# Fitting a nanobody to a mixed surface on thymidylate kinase

The site considered here, on thymidylate kinase from Silvanigrellales, poses a problem of mixed chemistry. Its helices and loops place hydrocarbon side chains beside acidic and basic ones, so a binder has to cover the greasy patches without leaving buried polar groups unpaired.

Target sequence: MAFIVFEGGEGAGKTTQLEFLHKALKKQGKICLLTREPGGTPFAEQIRSLFKQVDPSIESPLPLTELLLVSASRAQHVAKVIQPELGEKKIILCDRFLDSTYVYQSILGKIPKQTIDKISHIFLEDLVPDLTFIFSADLDIALQRMAKEKKRTLDRMDSQEKEIHQVIKEGYTKIYQERYTYPNGKVPNRVLIDANQSKEQIHMQIKVALEKHLGISI

Starting nanobody (VHH): QVQLVESGGGSVQAGGSLRLSCAASGRTDDINIMAWFRQAPGKERENVAVIILGGDITYYAESVKGRFTISRDNAKNTVYLQMNSLKPEDTAVYYCAARVPLLAGPDGTSFKTYWGQGTQVTVSS

Predicted complex (target, then binder):
């Protein structure tokens, strides 16, 4: 069994690599679950929808409100899916987890890490990912991938939008380099993935990391 | 409700230095990102340097790495851009920007952005 998390900015290639790994594990007869956050259960997906896009007819959520909503989604997901499936010795592939909250709610949203840790400890307890992949891609490559995924004129992002994407990348780099602790004080096993490479080369980095850190051969 | 005032621009010979200041006033407690942008005549505005207050992270455009340094003085709500080894290509109007998070998540991230009026930097050969 293993709890494996994929982290990184939009356009970094996480979705493709999750699919590749999921297929490779199934091909070897491994029982694995592909899930995501925010969301991961029917109820948690409803929570996710509350703050996807600012509705100009409704006030924007406060940063603390966003943290509490994403934490509620995670608490539901952990209790109803992650913990039970780990208890059944399955492999869980999760698109985003607590590191996303450190990037978006703390680094971008200015909420102190200590506040996130206090709230998260209530429902995480001793849960820590066995392996976290931090995807790092140059802005130009990420933008090309986002345009391709949406199949349309994802026009030039203005310089402000480009800046925000770069800031998110730097946020994940900081978490990796500074070895951010989980609420229980443990440091998750994080691997930095050079996502500038081809899909096949990125998959090879993941394959090597799985064998090295978890003893899982694919 | 955030006001930004740039200062420190001027004319300098190539190889020289300038220090830009950006003083923030108003509702500054919610600001998380301060940045410098520049716009040369006939060109698009470009990001030069960023400081992220919530994570104490700095980022620089490749064209200025090693020559420019962004820093802050929290007591004065002021951000600085130290510009060393200036080149004629650095000639531009420099703008300070401050960003307040409105929505911060992977499904949607948005900021309210405030701009200063700009300060001219001219680097002569």

Residues are numbered sequentially along each chain, not by an antibody scheme. All structures and binding effects described here came from computational prediction, not from experiments. Each trial edited the parent sequence, meaning the best nanobody so far, and was compared with it.

## Trial 1: I31K and F111I

In the nanobody's CDR1, Ile31 hydrogen-bonded through its backbone to target Lys110, while Phe111 in CDR3 rested against target Leu108 and Ile164. With I31K and F111I, predicted binding dropped sharply, and the parent sequence stayed.

No reliable complex emerged. The new lysine may have repelled target Lys110, or isoleucine may have covered the hydrophobic patch less well than a ring.

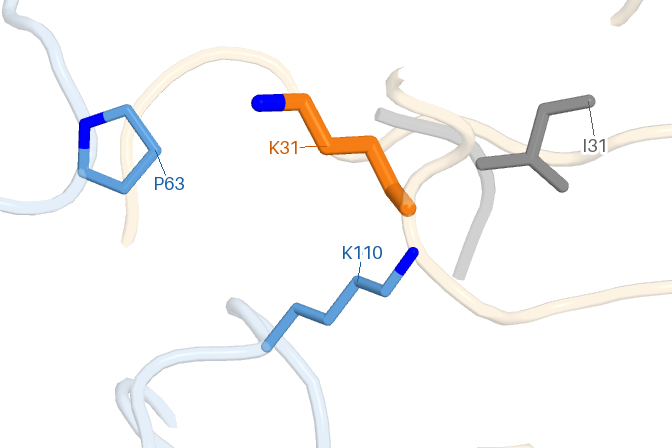
I31K overlaid on the parent's pose near target Pro63 and Lys110, with the old side chain gray, the new one orange and target residues blue. Here and below, any dashes link polar atoms that lie close in one sampled model; some don't hold up in repeat predictions, and the text doesn't count them.

## Trial 2: L102M and F111A

CDR3 residue Leu102 only grazed target Ser60, Pro61 and Glu66, while Phe111 covered target Leu108 and Ile164. Per the model, L102M with F111A probably lowered affinity greatly, so neither was kept.

Again the binder could not be placed with confidence. Two losses involving Phe111 suggested that its ring mattered, although neither trial changed it alone.

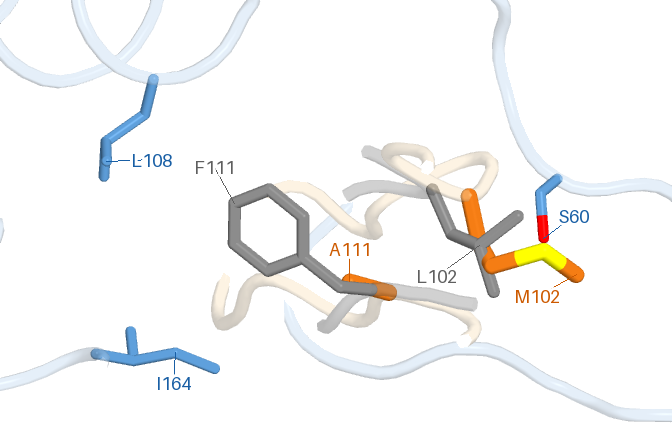
L102M and F111A overlaid on the parent's pose, with target Ser60, Leu108 and Ile164.

## Trial 3: L103R and G105S

Further along CDR3, Leu103 lay against target Phe51, Gln53, Val54 and Glu66, and Gly105 brushed target Tyr104 and Gln105. Under L103R and G105S, computed affinity went up, and both entered the parent sequence.

Arg103 formed a salt bridge with target Glu66, hydrogen-bonded to the backbone of target Phe51 and leaned on target Pro61. Ser105 made only light contacts. Arginine was the likelier contributor, since it can pack with its stem while its tip pairs with oxygens that leucine cannot satisfy.

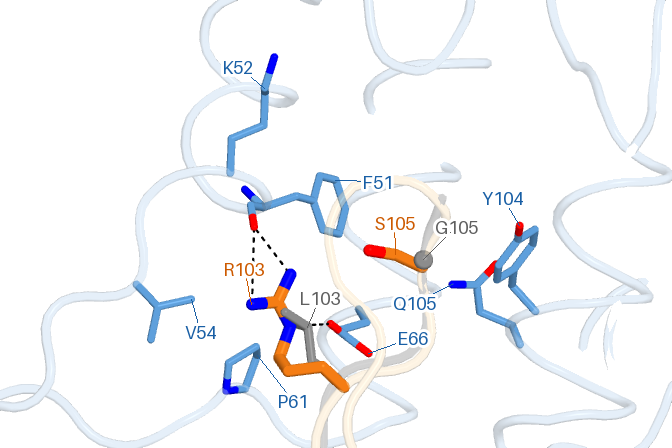
L103R and G105S among target Phe51, Val54, Pro61, Glu66 and Tyr104.

## Trial 4: G54V and P101Y

Gly54 in CDR2 sat at the fringe of target Ser106, Ile107 and Lys110, and Pro101 in CDR3 met target Gly109. The takeaway for G54V and P101Y was that modelled binding deteriorated, and both were dropped.

Val54 packed against target Ile107 and Lys110, and Tyr101 reached target Pro63 and Glu66. However, binder Asn32 and Gly55 lost hydrogen bonds to target Ile107 and Lys174, respectively. Replacing glycine and proline, which both shape loops, may have displaced their neighbours.

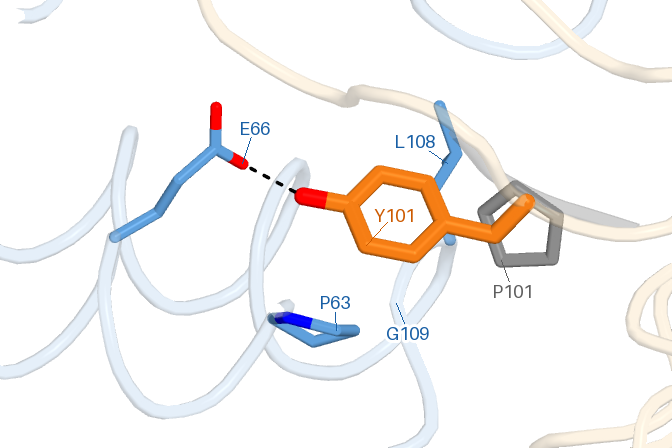
P101Y beside target Pro63, Glu66, Leu108 and Gly109.

## Trial 5: A104L and G108R

In CDR3, Ala104 touched target Leu108 and made backbone hydrogen bonds to target Glu66 and Gln105, whereas Gly108 had no steady partner. When A104L and G108R were tried, binding rose, per the model, and both were carried forward.

Leu104 kept those bonds and extended to target Pro63, while Arg108 settled against target Val54. Binder Arg103 also gained bonds to the backbone of target Leu50 and Gln53. The added packing plausibly seated the whole loop better.

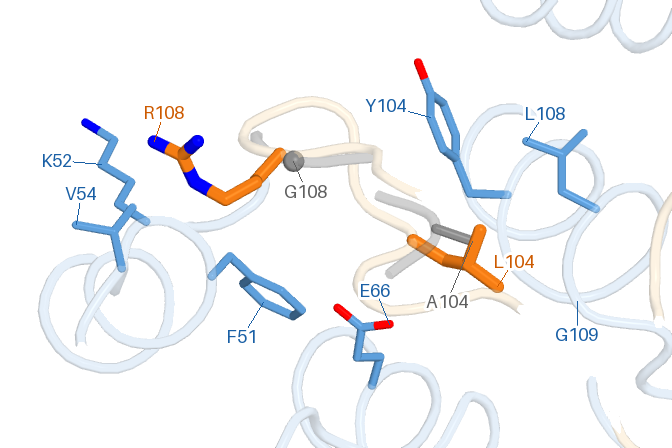
A104L and G108R with target Phe51, Val54, Glu66, Leu108 and Gly109.

## Trial 6: I57Q and T109L

Ile57 in CDR2 spanned target Ile107, Glu170 and Lys174, while Thr109 in CDR3 skimmed target Tyr104, Leu108, Ile164 and Ile168. The model indicated that I57Q with T109L probably lowered affinity, so the parent sequence stood.

Leu109 packed on target Tyr104 and Ile164, but Gln57 retained only target Lys174, whose bond to binder Gly55 disappeared. Polar glutamine was probably a poorer cover for target Ile107.

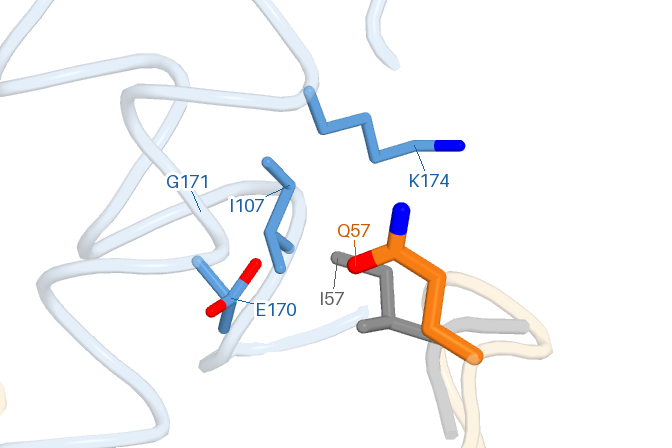
I57Q near target Ile107, Glu170, Gly171 and Lys174.

## Trial 7: N32D and Y59N

Asn32 in CDR1 hydrogen-bonded to the backbone of target Leu108 and nestled against that residue, Gly109 and Lys110. Tyr59 in CDR2 lay on target Gln166 and Glu170. Under N32D and Y59N, predicted affinity went down steeply, and the pair was discarded.

No dependable pose was found. Aspartate cannot donate a hydrogen bond to a backbone carbonyl as asparagine can, and Y59N removed a broad ring. Either could have been responsible.

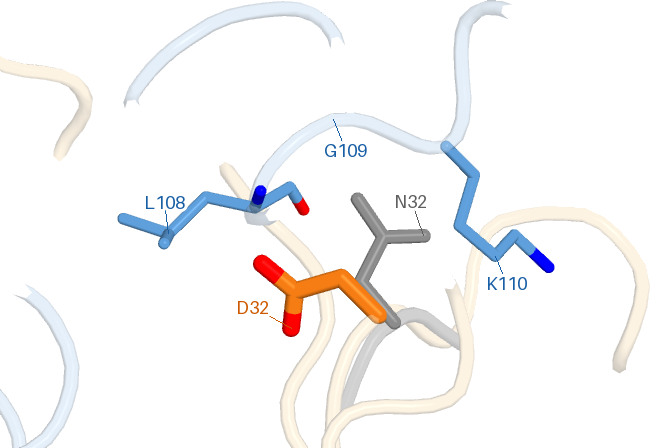
N32D overlaid on the parent's pose beside target Leu108, Gly109 and Lys110.

## Trial 8: R99F and L104K

In CDR3, Arg99 hydrogen-bonded to target Gln160 and formed a salt bridge with target Glu163, while Leu104 packed on target Pro63 and Leu108. For R99F with L104K, the computed verdict was weaker binding, and neither was retained.

Phe99 touched target Glu163 but made neither polar link. Lys104 gained a salt bridge to target Glu66, yet binder Arg103 lost its bond to target Leu50. Burying a second positive charge beside Arg103 may have cost more than the bridge returned.

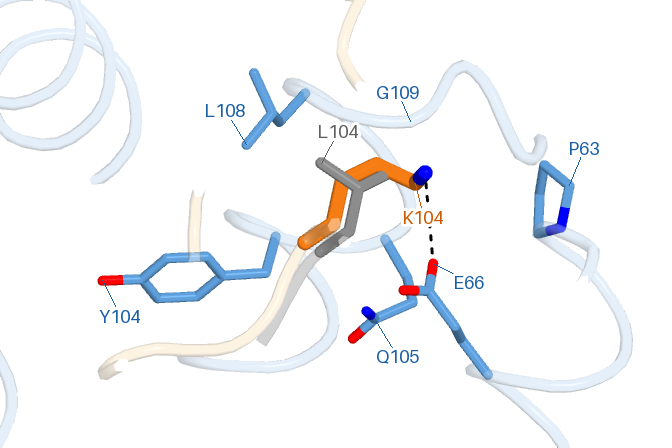
L104K among target Pro63, Glu66, Tyr104, Gln105, Leu108 and Gly109.

## Trial 9: L53W and R99F

Leu53 in CDR2 scarcely reached target Lys110, and Arg99 still engaged target Gln160 and Glu163. With L53W and R99F, modelled binding held roughly steady, leaving the parent sequence unchanged.

Trp53 leaned on target Lys110, and Phe99 spread across target Gln160, Glu163 and Ile164. Packing may have offset the lost salt bridge. This cast suspicion on L104K in trial 8, unless Trp53 was masking a penalty here.

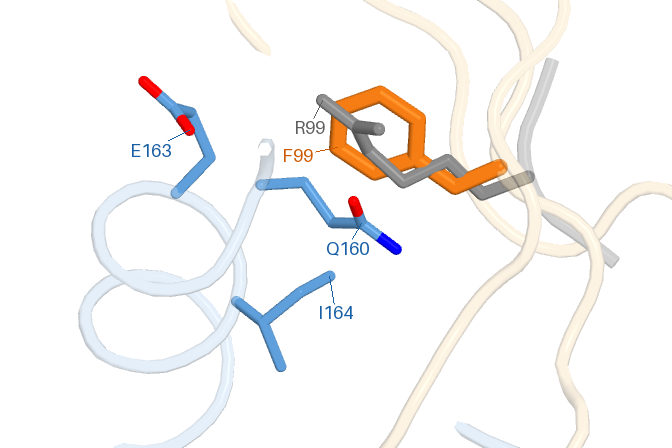
R99F against target Gln160, Glu163 and Ile164.

## Trial 10: I31Y and P106L

Ile31 in CDR1 held target Lys110 through its backbone, and Pro106 in CDR3 sat against target Arg96 and Tyr104. According to the model, I31Y with P106L probably cut affinity severely, and both were set aside.

Tyr31 preserved the backbone bond, but Leu106 met target Pro38 instead of proline's partners. Binder Asp107 lost its salt bridge to target Arg48, and binder Arg103 its bond to target Phe51. Proline's rigidity had probably helped position both residues.

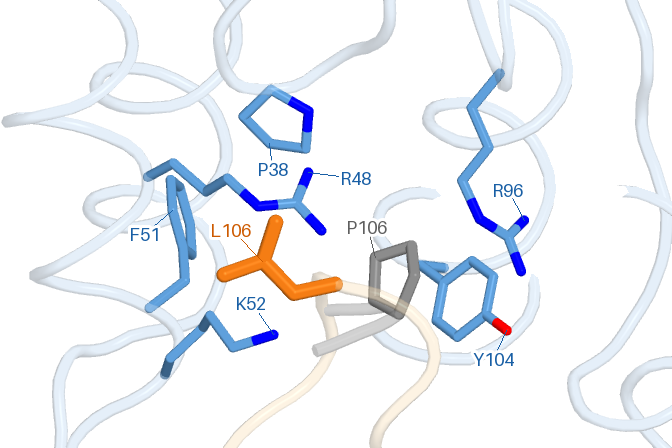
P106L with target Pro38, Arg48, Phe51, Arg96 and Tyr104.

## Trial 11: L104K and D107F

In CDR3, Leu104 covered target Pro63 and Leu108, while Asp107 paired with target Arg48 and touched target Phe51 and Lys52. Under L104K and D107F, expected affinity fell a long way, so the parent sequence remained.

Phe107 found a different set of target residues, including Pro38, Val70, Arg96 and Tyr104. Lys104 lost its backbone bonds and merely brushed target Phe51. The loop appeared to have shifted, trading its polar anchors for packing that did not compensate.

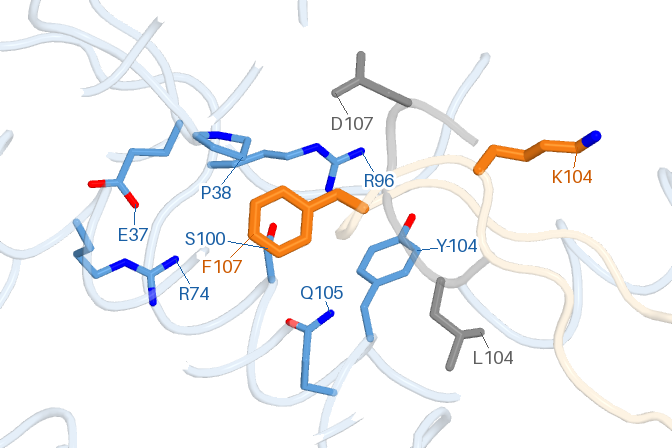
D107F and L104K with the old binder overlaid on the new pose, near target Glu37, Pro38, Arg96, Tyr104 and Gln105.

## Trial 12: L102S and T113Y

Within CDR3, Leu102 rested on target Ser60, and Thr113 hydrogen-bonded to target Gln160. The upshot of L102S and T113Y was that predicted binding stayed about level, and they were not adopted.

Ser102 made only faint contact, while Tyr113 packed on target Gln160 and bonded to target Glu163. These positions may have been tolerant, or a gain at one may have cancelled a loss at the other.

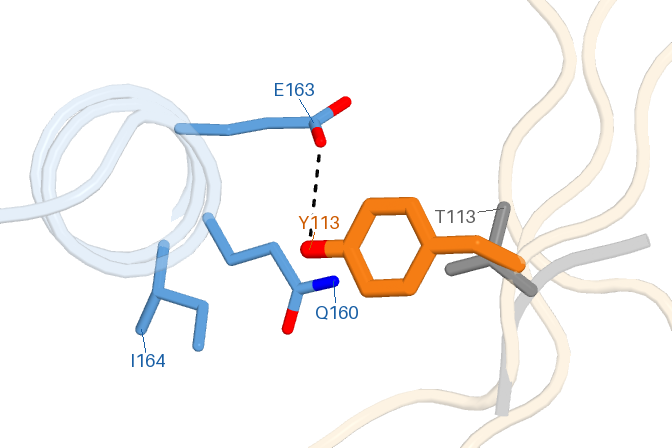
T113Y beside target Gln160, Glu163 and Ile164.

## Trial 13: N32K and F111M

Asn32 in CDR1 bonded to the backbone of target Leu108, and Phe111 in CDR3 covered that residue and target Ile164. When N32K and F111M were tried, binding dropped heavily, per the model, and both were rejected.

Lys32 lost asparagine's bond, binder Asp29 and Ile31 lost theirs to target Lys110, and Met111 hardly reached the hydrophobic patch. With both charges now tried at binder position 32, a small neutral amide seemed the better fit, though partner edits clouded both comparisons.

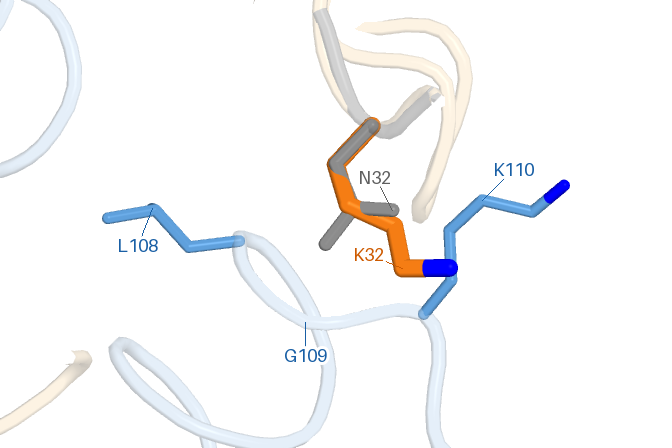
N32K next to target Leu108, Gly109 and Lys110.

## Trial 14: I52T and R99Y

Ile52 in CDR2 packed on target Ile107 and Val167, while Arg99 in CDR3 held target Gln160 and Glu163. Per the model, I52T with R99Y probably boosted affinity, and both were kept.

Thr52 preserved isoleucine's contacts, and binder Val50 and Leu53 gained packing on target Val167 and Lys110, respectively. Tyr99 covered the same three residues as Phe99 in trial 9 and also hydrogen-bonded to target Glu163. That hydroxyl may explain the difference, although I52T could have contributed.

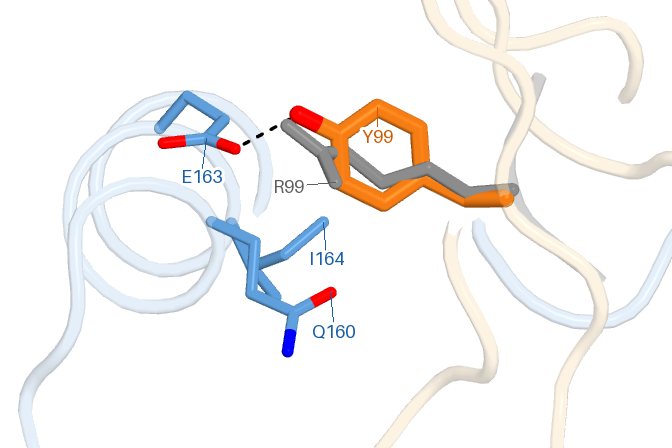
R99Y against target Gln160, Glu163 and Ile164.

## What this target wants from a binder

The best design carried I52T, R99Y, L103R, A104L, G105S and G108R. It had a confidently modelled interface and was predicted to bind far better than the starting nanobody.

Final sequence: QVQLVESGGGSVQAGGSLRLSCAASGRTDDINIMAWFRQAPGKERENVAVITLGGDITYYAESVKGRFTISRDNAKNTVYLQMNSLKPEDTAVYYCAAYVPLRLSPDRTSFKTYWGQGTQVTVSS

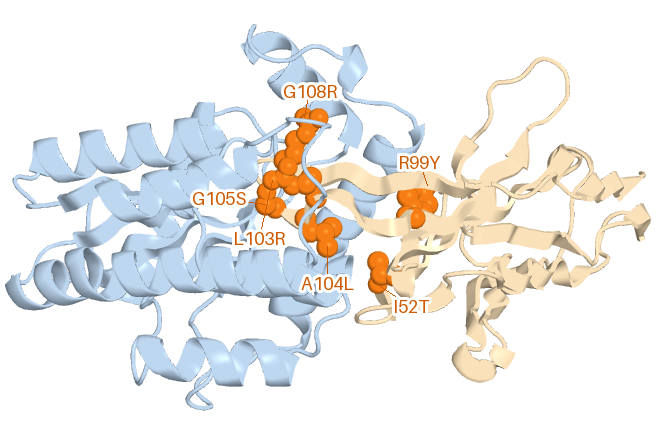
The whole final complex, with the target pale blue, the binder pale orange and side chains changed from the start as orange spheres.

Because edits came in pairs, preferences at single positions remain inferences. The predictions favored a CDR3 that combined packing with polar pairing: Arg103 for target Glu66 and the nearby backbone, hydrophobic Leu104 for target Pro63 and Leu108, and Tyr99 for target Gln160, Glu163 and Ile164. They also favored retaining rigid Pro106, acidic Asp107 opposite target Arg48, and aromatic Phe111 over target Ile164.

In the other loops, they favored neutral Asn32 against the backbone of target Leu108, CDR1 backbone bonds to target Lys110, and nonpolar Ile57 over target Ile107. They weighed against charges at binder positions 32 and 104, nonaromatic replacements for Phe111, and bulk that gained contacts at the expense of the loops' existing hydrogen bonds and salt bridges.